The starting design was a 64-residue minibinder set against a NodB homology domain-containing protein. All structures and binding outcomes here were computational predictions, with no affinity measurements behind them.

Target sequence: MVPVLTKVPTEQKVVFVTIDDGAIKRDSDLALLEKNGIKASLFLAHNFIAGSSDFYRKYTAAGHLIENHTMTHNLDFIHLSYEQQKAEICGMADFEEQQFGRRPVFFRPPGGPYTMAIRKAVAECGMKAIVDWETKANAGGMDYQVGAGLRPGDIVLMHFRTEFPDDLAAFLKAQKAAGLKVVLLEDYLATP

Starting binder sequence: MVVEPLYIFKGNIATIETVEIDPKTKTYKILKKETEPFNPDTDVIEPGPGLPIDIEDLFKLLKK

The predicted pose of the binder on its target:
């Protein structure tokens, strides 16, 4: 079974940006990340990005990394059969390798919930961890499950929604207030 | 030093270890240990505080 991370235990003043889904595609979102010097882990779903691989190759060329968010983004994923769960995870991993030349190392379940069976399926499909969160930028603000600000090692959830510029602005304010540097999760962790 | 709840699932028991961790030296001290019932076949885990990872696997993920 793979481990699950909702934050990285560290005293180093770092924070990790993670962005889900991929249904809304705007060049201005990529430009906004570049303007602010942010590289993110992108948990993308096959059905949101199929036929748009050239658009997301702009992200990989800019140093972002694509991770696994299933084939269909079924919000009832935890209730699928084990074989259906495995097909959702492994199928997306295969698609990412075919389209972007890289197999994902992290998985994020649709909506975030998981079971012990899902942890096993993620391992069988070759990923190293489930990556969830304790903090998100949403609706133009920050949501903290613990405390009232960003902490060293926080994994921050965002989405490529119409509100993304406002969410990123809220994050940048919180990042500055906490004195944290954005780094890629995949660069910070030992992922062979 | 950082303090984290680590969750270890074994059979029908979840063990919660509150661990004081030095990520740089990869050393630790268990401050508190609690158990609660857990059904590995039916229980759903939501995103939240507490890491489903044992300390040795956590140290493997952390770079020196």
């Amino acid at each position: 079974m793979v481990p699950v991370l909702t934050k990285v235990p560290t005293e180093q003043k770092v924070v990790f940006v993670t962005i889900d889904d991929g249904a809304i595609k705007r060049d201005s979102d990529l430009a906004l990340l570049e303007k602010n010097g942010i590289k993110a882990s992108l948990f993308l779903a096959h059905n949101f990005i199929a036929g748009s691989s050239d658009f997301y190759r702009k992200y990989t060329a800019a140093g972002h990394l694509i991770e696994n968010h299933t084939m269909t983004h079924n919000l009832d994923f935890i209730h699928l059969s084990y074989e259906q769960q495995k097909a959702e995870i492994c199928g997306m991993a295969d698609f990412e390798e075919q389209q972007f030349g890289r197999r994902p190392v992290f998985f994020r379940p649709p909506g975030g919930p998981y079971t012990m069976a899902i942890r096993k399926a993620v391992a069988e499909c070759g990923m190293k961890a489930i990556v969830d969160w304790e903090t998100k930028a949403n609706a133009g603000g920050m949501d903290y499950q613990v405390g009232a600000g960003l902490r060293p090692g926080d994994i921050v959830l965002m989405h490529f929604r119409t509100e993304f510029p406002d969410d990123l602005a809220a994050f940048l304010k919180a990042q500055k207030a906490a004195g944290l540097k954005v780094v890629l999760l995949e660069d910070y962790l030992a992922t062979p | 030093m950082v303090v984290e709840p680590l969750y270890i699932f074994k059979g029908n028991i979840a063990t919660i270890e509150t661990v004081e961790i030095d990520p740089k030296t990869k050393t630790y001290k268990i401050l508190k240990k609690e158990t609660e019932p857990f059904n590995p076949d039916t229980d759903v885990i939501e995103p939240g505080p507490g890491l489903p990872i044992d300390i040795e696997d956590l140290f493997k993920l952390l770079k020196k």

A long binder loop formed much of the interface. Its I45 and P52 made backbone hydrogen bonds with target Y114 and V4, while P47 rested against target G112, D132 and W133. Binder V2, E4, L51 and L58 gathered around target P9, and F9, F38 and I45 around target M116. Binder L61 and K63 met the target's C-terminal stretch. This design was the first reference, and each round modified the best design so far.

## Round 1

D43->H/P49->H was less likely to bind, by the model. Position 43 only grazed target Y114 and T115 with either residue. H49 hydrogen-bonded to target E134 and, through its backbone, to Q145, where proline had made packing contacts. Losing proline's rigidity may have outweighed these bonds, although the two replacements were not separated.

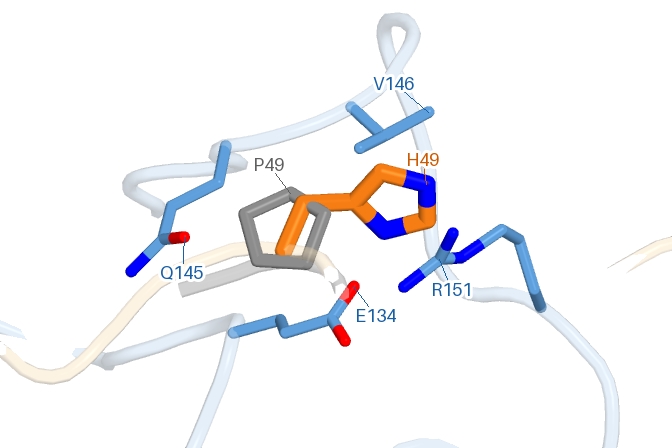
Binder P49->H beside target E134, Q145, V146 and R151, with the old side chain gray, the new one orange and target residues blue. Only one of the repeated predictions is pictured each time, with dashes for its possible hydrogen bonds; the description keeps to bonds found in a majority of the models.

## Round 2

With A14->L/I53->T the modelled interface improved, and the pair entered the reference. Strand position 14 had no persistent target contact before or after, and the smaller, polar T53 touched target P3 as isoleucine had. The contacts did not explain the gain.

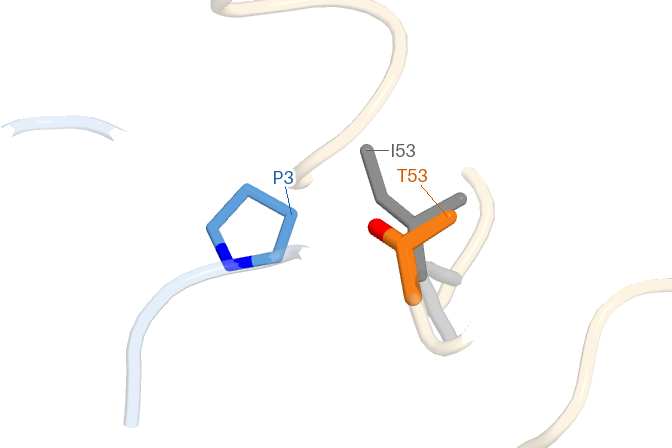
Binder I53->T near target P3.

## Round 3

E46->S/L51->M was far inferior by the score. Loop position 46 remained at the fringe of target P113. L51 had leaned on target P9 in this reference, whereas the more flexible methionine met L5. Binder E4 also approached target E134, a potentially repulsive pairing, but no single cause was established.

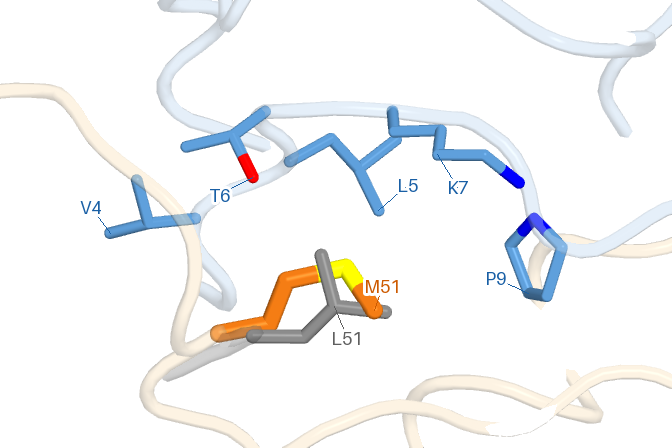
Binder L51->M beside target V4, L5, T6, K7 and P9.

## Round 4

E4->D/P47->D was expected to reduce affinity sharply. D4 kept the salt bridge to target K7 but lost contact with P9. D47 gave up proline's seat on target G112, D132 and W133, and the backbone of binder G48 lost its hydrogen bond to target T6. A carboxylate plausibly suited this partly aromatic, already acidic patch poorly.

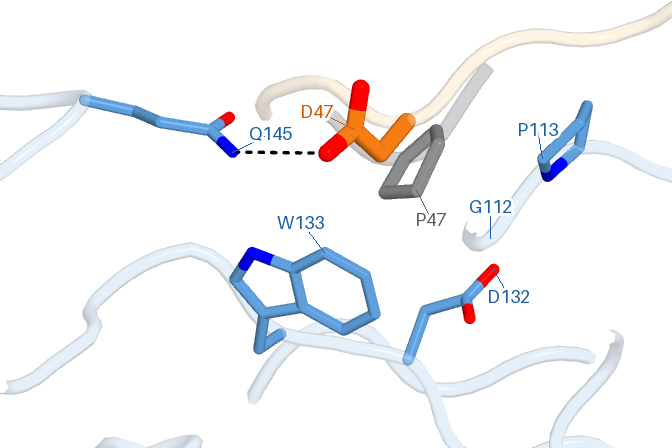
Binder P47->D with target G112, P113, D132, W133 and Q145.

## Round 5

The modelled interface deteriorated with M1->H. The binder's first residue bonded to target E11 through its backbone in both versions, leaving no obvious reason for the decline.

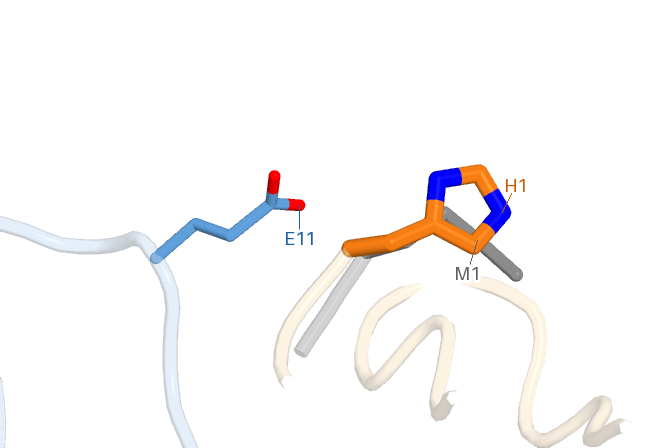
Binder M1->H next to target E11.

## Round 6

I45->E/P52->V was superior by the score and became the reference. E45 held the backbone bond and side-chain contact with target Y114 but lost M116. V52 preserved the backbone pairing with target V4 and lay against R119, to which the proline backbone had hydrogen-bonded. Binder L51 additionally reached target L5 and K7, suggesting a more closely seated loop.

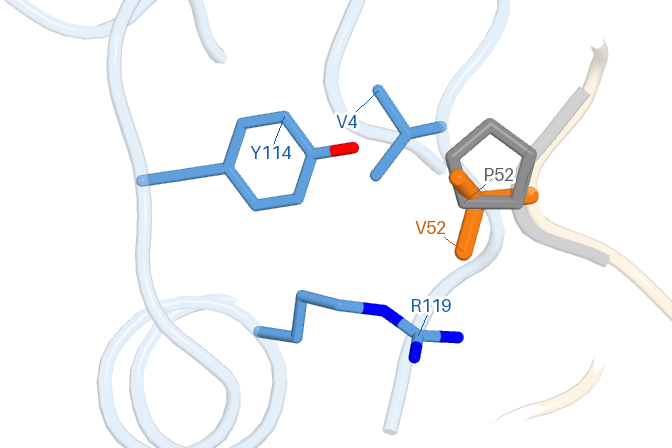
Binder P52->V with target V4, Y114 and R119.

## Round 7

L58->S was much less likely to bind, by the model. Leucine had extended from the binder's helix onto target P9, whereas serine made no lasting target contact. Binder E4 also lost P9, and L51 lost target K7. This single replacement suggested that nonpolar bulk at 58 supported the surrounding cluster.

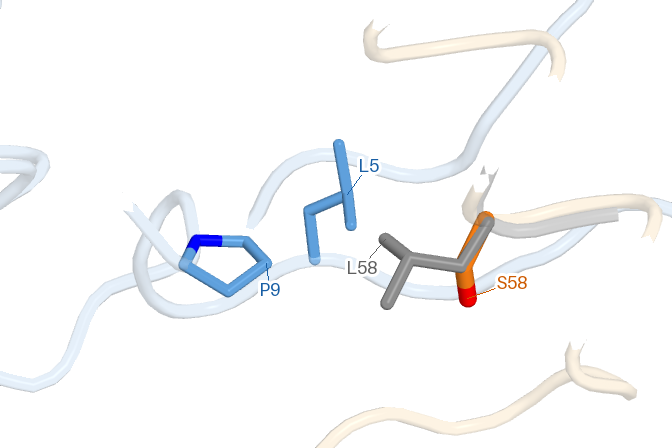
Binder L58->S facing target L5 and P9.

## Round 8

A large drop in affinity was predicted for V44->I/V52->I. Loop residue 44 still touched target I78, and residue 52 retained target V4 and R119. The added methylene groups may have crowded the interface, though the unchanged contacts gave no direct sign of this.

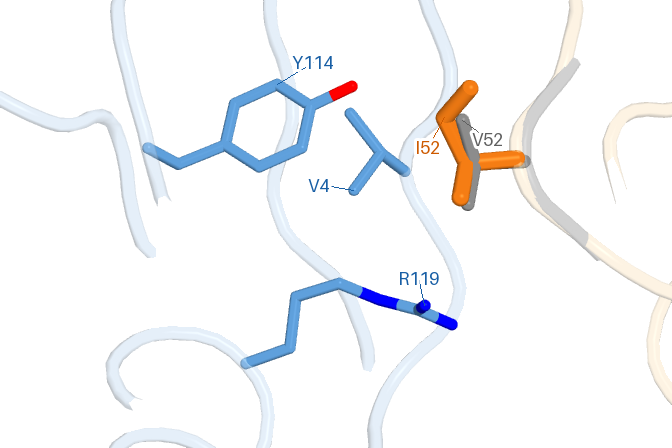
Binder V52->I with target V4, Y114 and R119.

## Round 9

L51->N left the modelled interface about as good as before, and the reference stood. Asparagine kept target L5 but exchanged leucine's packing against K7 and P9 for hydrogen bonds to T6 and the backbone of T6 and K7. Polar bonding apparently compensated for lost nonpolar contact on a segment offering both.

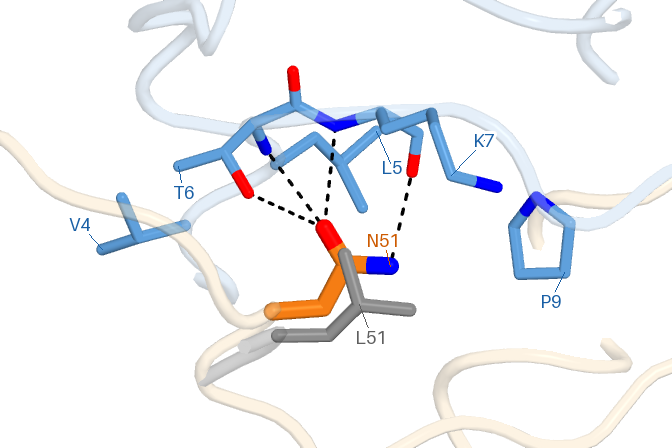
Binder L51->N beside target V4, L5, T6, K7 and P9.

## Round 10

E45->D was expected to reduce affinity. Both the backbone bond and the packing with target Y114 persisted. The shorter side chain perhaps offered the aromatic ring less nonpolar surface and brought its charge closer.

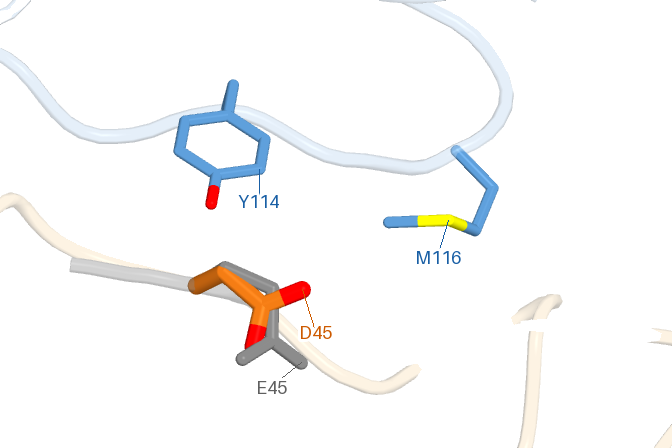
Binder E45->D near target Y114 and M116.

## Round 11

By the score, E4->W/V52->W was greatly inferior. E4 had engaged target K7 and P9, and V52 target V4 and R119. With two tryptophans the binder could not be placed reliably, so new contacts could not be assigned. Excess bulk at either site was a possible cause.

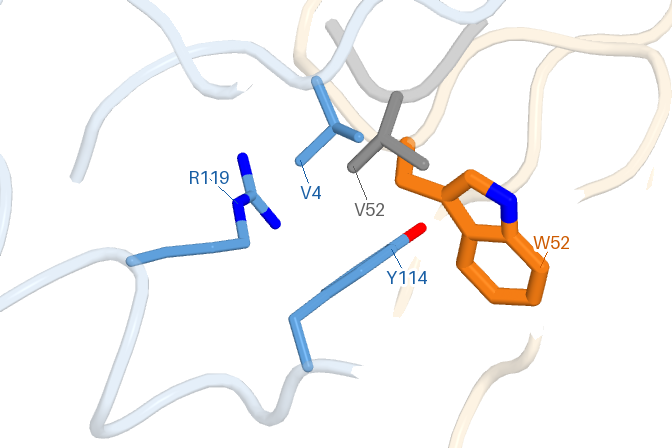
Binder V52->W with target V4, Y114 and R119.

## Round 12

The modelled interface deteriorated markedly with F9->L/K64->I. L9 still reached target M116 from the binder's first strand, and position 64 had no stable target contact either way. Binder V52 lost target R119. An aromatic ring may have suited the methionine better, but the terminal replacement could also have contributed.

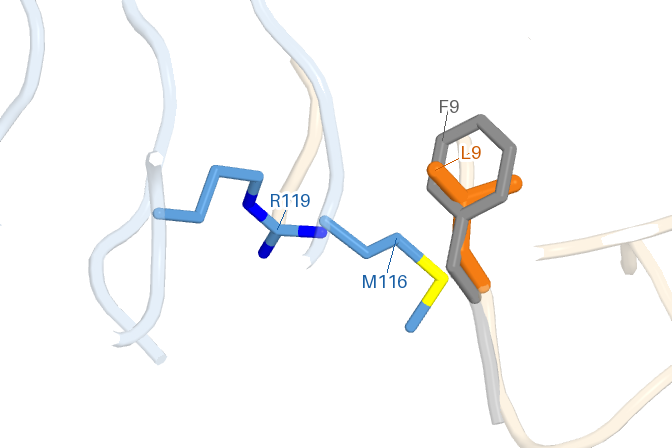
Binder F9->L near target M116 and R119.

## Round 13

E4->I/L51->V was about equally likely to bind, by the model, and was not retained. I4 kept target P9 without the K7 salt bridge, while the smaller V51 held L5 and P9. Binder L61 and K63 gained contacts with target L189 and Y188. The salt bridge thus seemed dispensable in this combination.

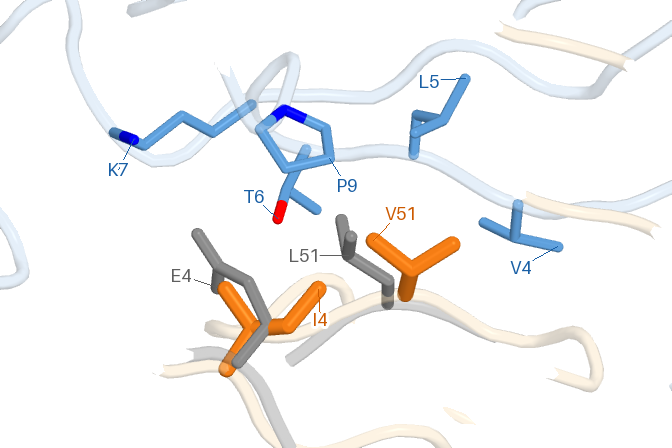
Binder E4->I/L51->V beside target V4, L5, T6, K7 and P9.

## Round 14

E46->I/L51->I was expected to reduce affinity substantially. I51 retained target L5 and P9 but not K7. Position 46, formerly peripheral, took over the backbone bond to target Y114 from E45 and lay against Y114, T115 and M116. Binder V44 lost target I78. The loop appeared to have slipped by one residue, perhaps to bury the new isoleucine.

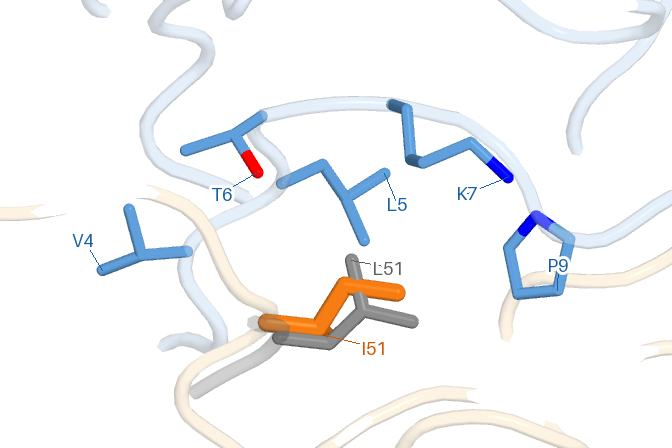
Binder L51->I beside target V4, L5, T6, K7 and P9.

## Round 15

E4->V/V44->P proved far inferior by the score. V4 lost the salt bridge to target K7 and scarcely reached P9, while P44 left target I78. Binder E45 no longer lay against target Y114, and P47 lost G112 and D132. Proline's backbone constraint may have distorted the loop, although it was not tested alone.

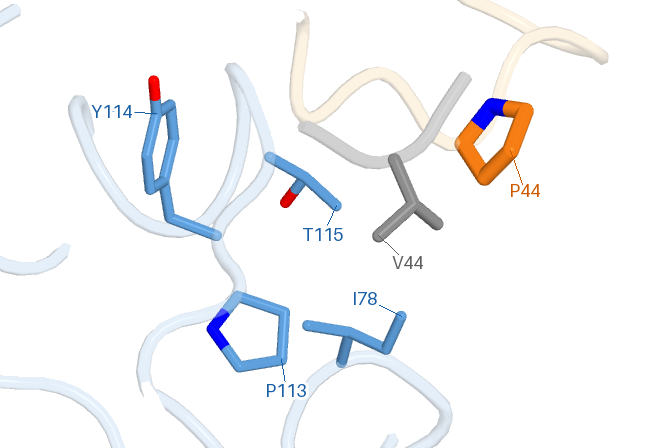
Binder V44->P with target I78, P113, Y114 and T115.

## Round 16

E45->I was expected to enhance affinity and was carried forward. Restoring isoleucine kept both interactions with target Y114 and recovered M116, while binder L61 and K63 gained contacts with target L189, E186 and D187. The preference for isoleucine over glutamate over aspartate suggested that nonpolar surface mattered here. This reversion also isolated P52->V as the favorable replacement in round 6.

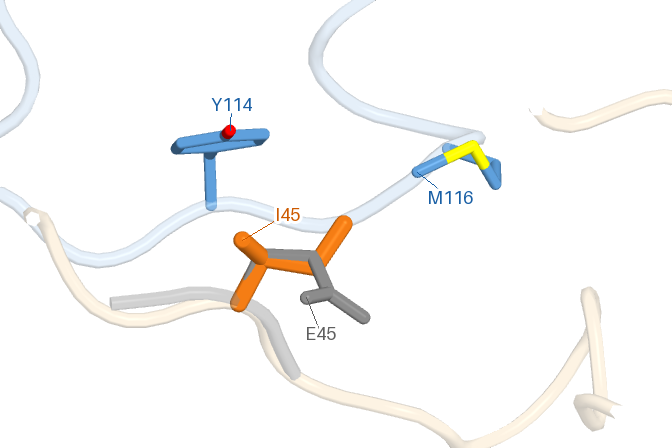
Binder E45->I near target Y114 and M116.

## Final design and target preferences

The best design overall came from round 16 and carried A14->L/P52->V/I53->T. It was much more likely to bind than the starting design, by the model, and its interface was predicted with confidence.

Final binder sequence: MVVEPLYIFKGNILTIETVEIDPKTKTYKILKKETEPFNPDTDVIEPGPGLVTDIEDLFKLLKK

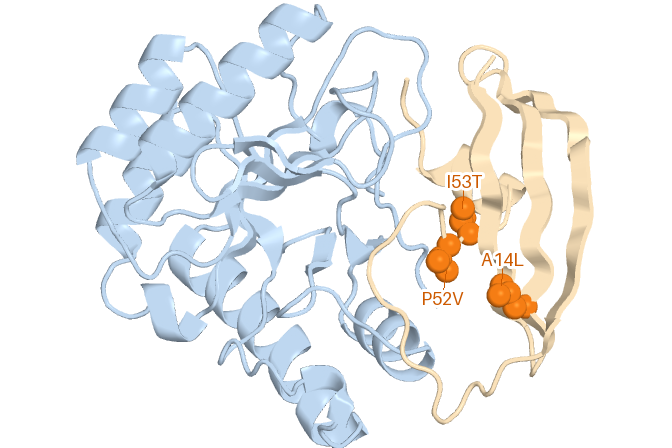
The final complex, with the target pale blue, the binder pale orange and side chains differing from the start as orange spheres.

The predictions favored a loop anchored by backbone bonds from binder positions 45 and 52 to target Y114 and V4. They preferred isoleucine at 45 against target Y114 and M116, compact valine at 52 against target V4 and R119, and leucine at 58 against target P9. Position 51 accepted either leucine's packing or asparagine's hydrogen bonds, and position 4 tolerated isoleucine alongside V51.

The predictions also favored keeping M1 and, on evidence from paired replacements only, F9, V44, E46, P47 and P49. They argued against acidic residues at 45, serine at 58 and, less certainly, enlarging residue 52 or disturbing the loop's register. Additional hydrogen bonds or contacts did not by themselves ensure better predicted binding.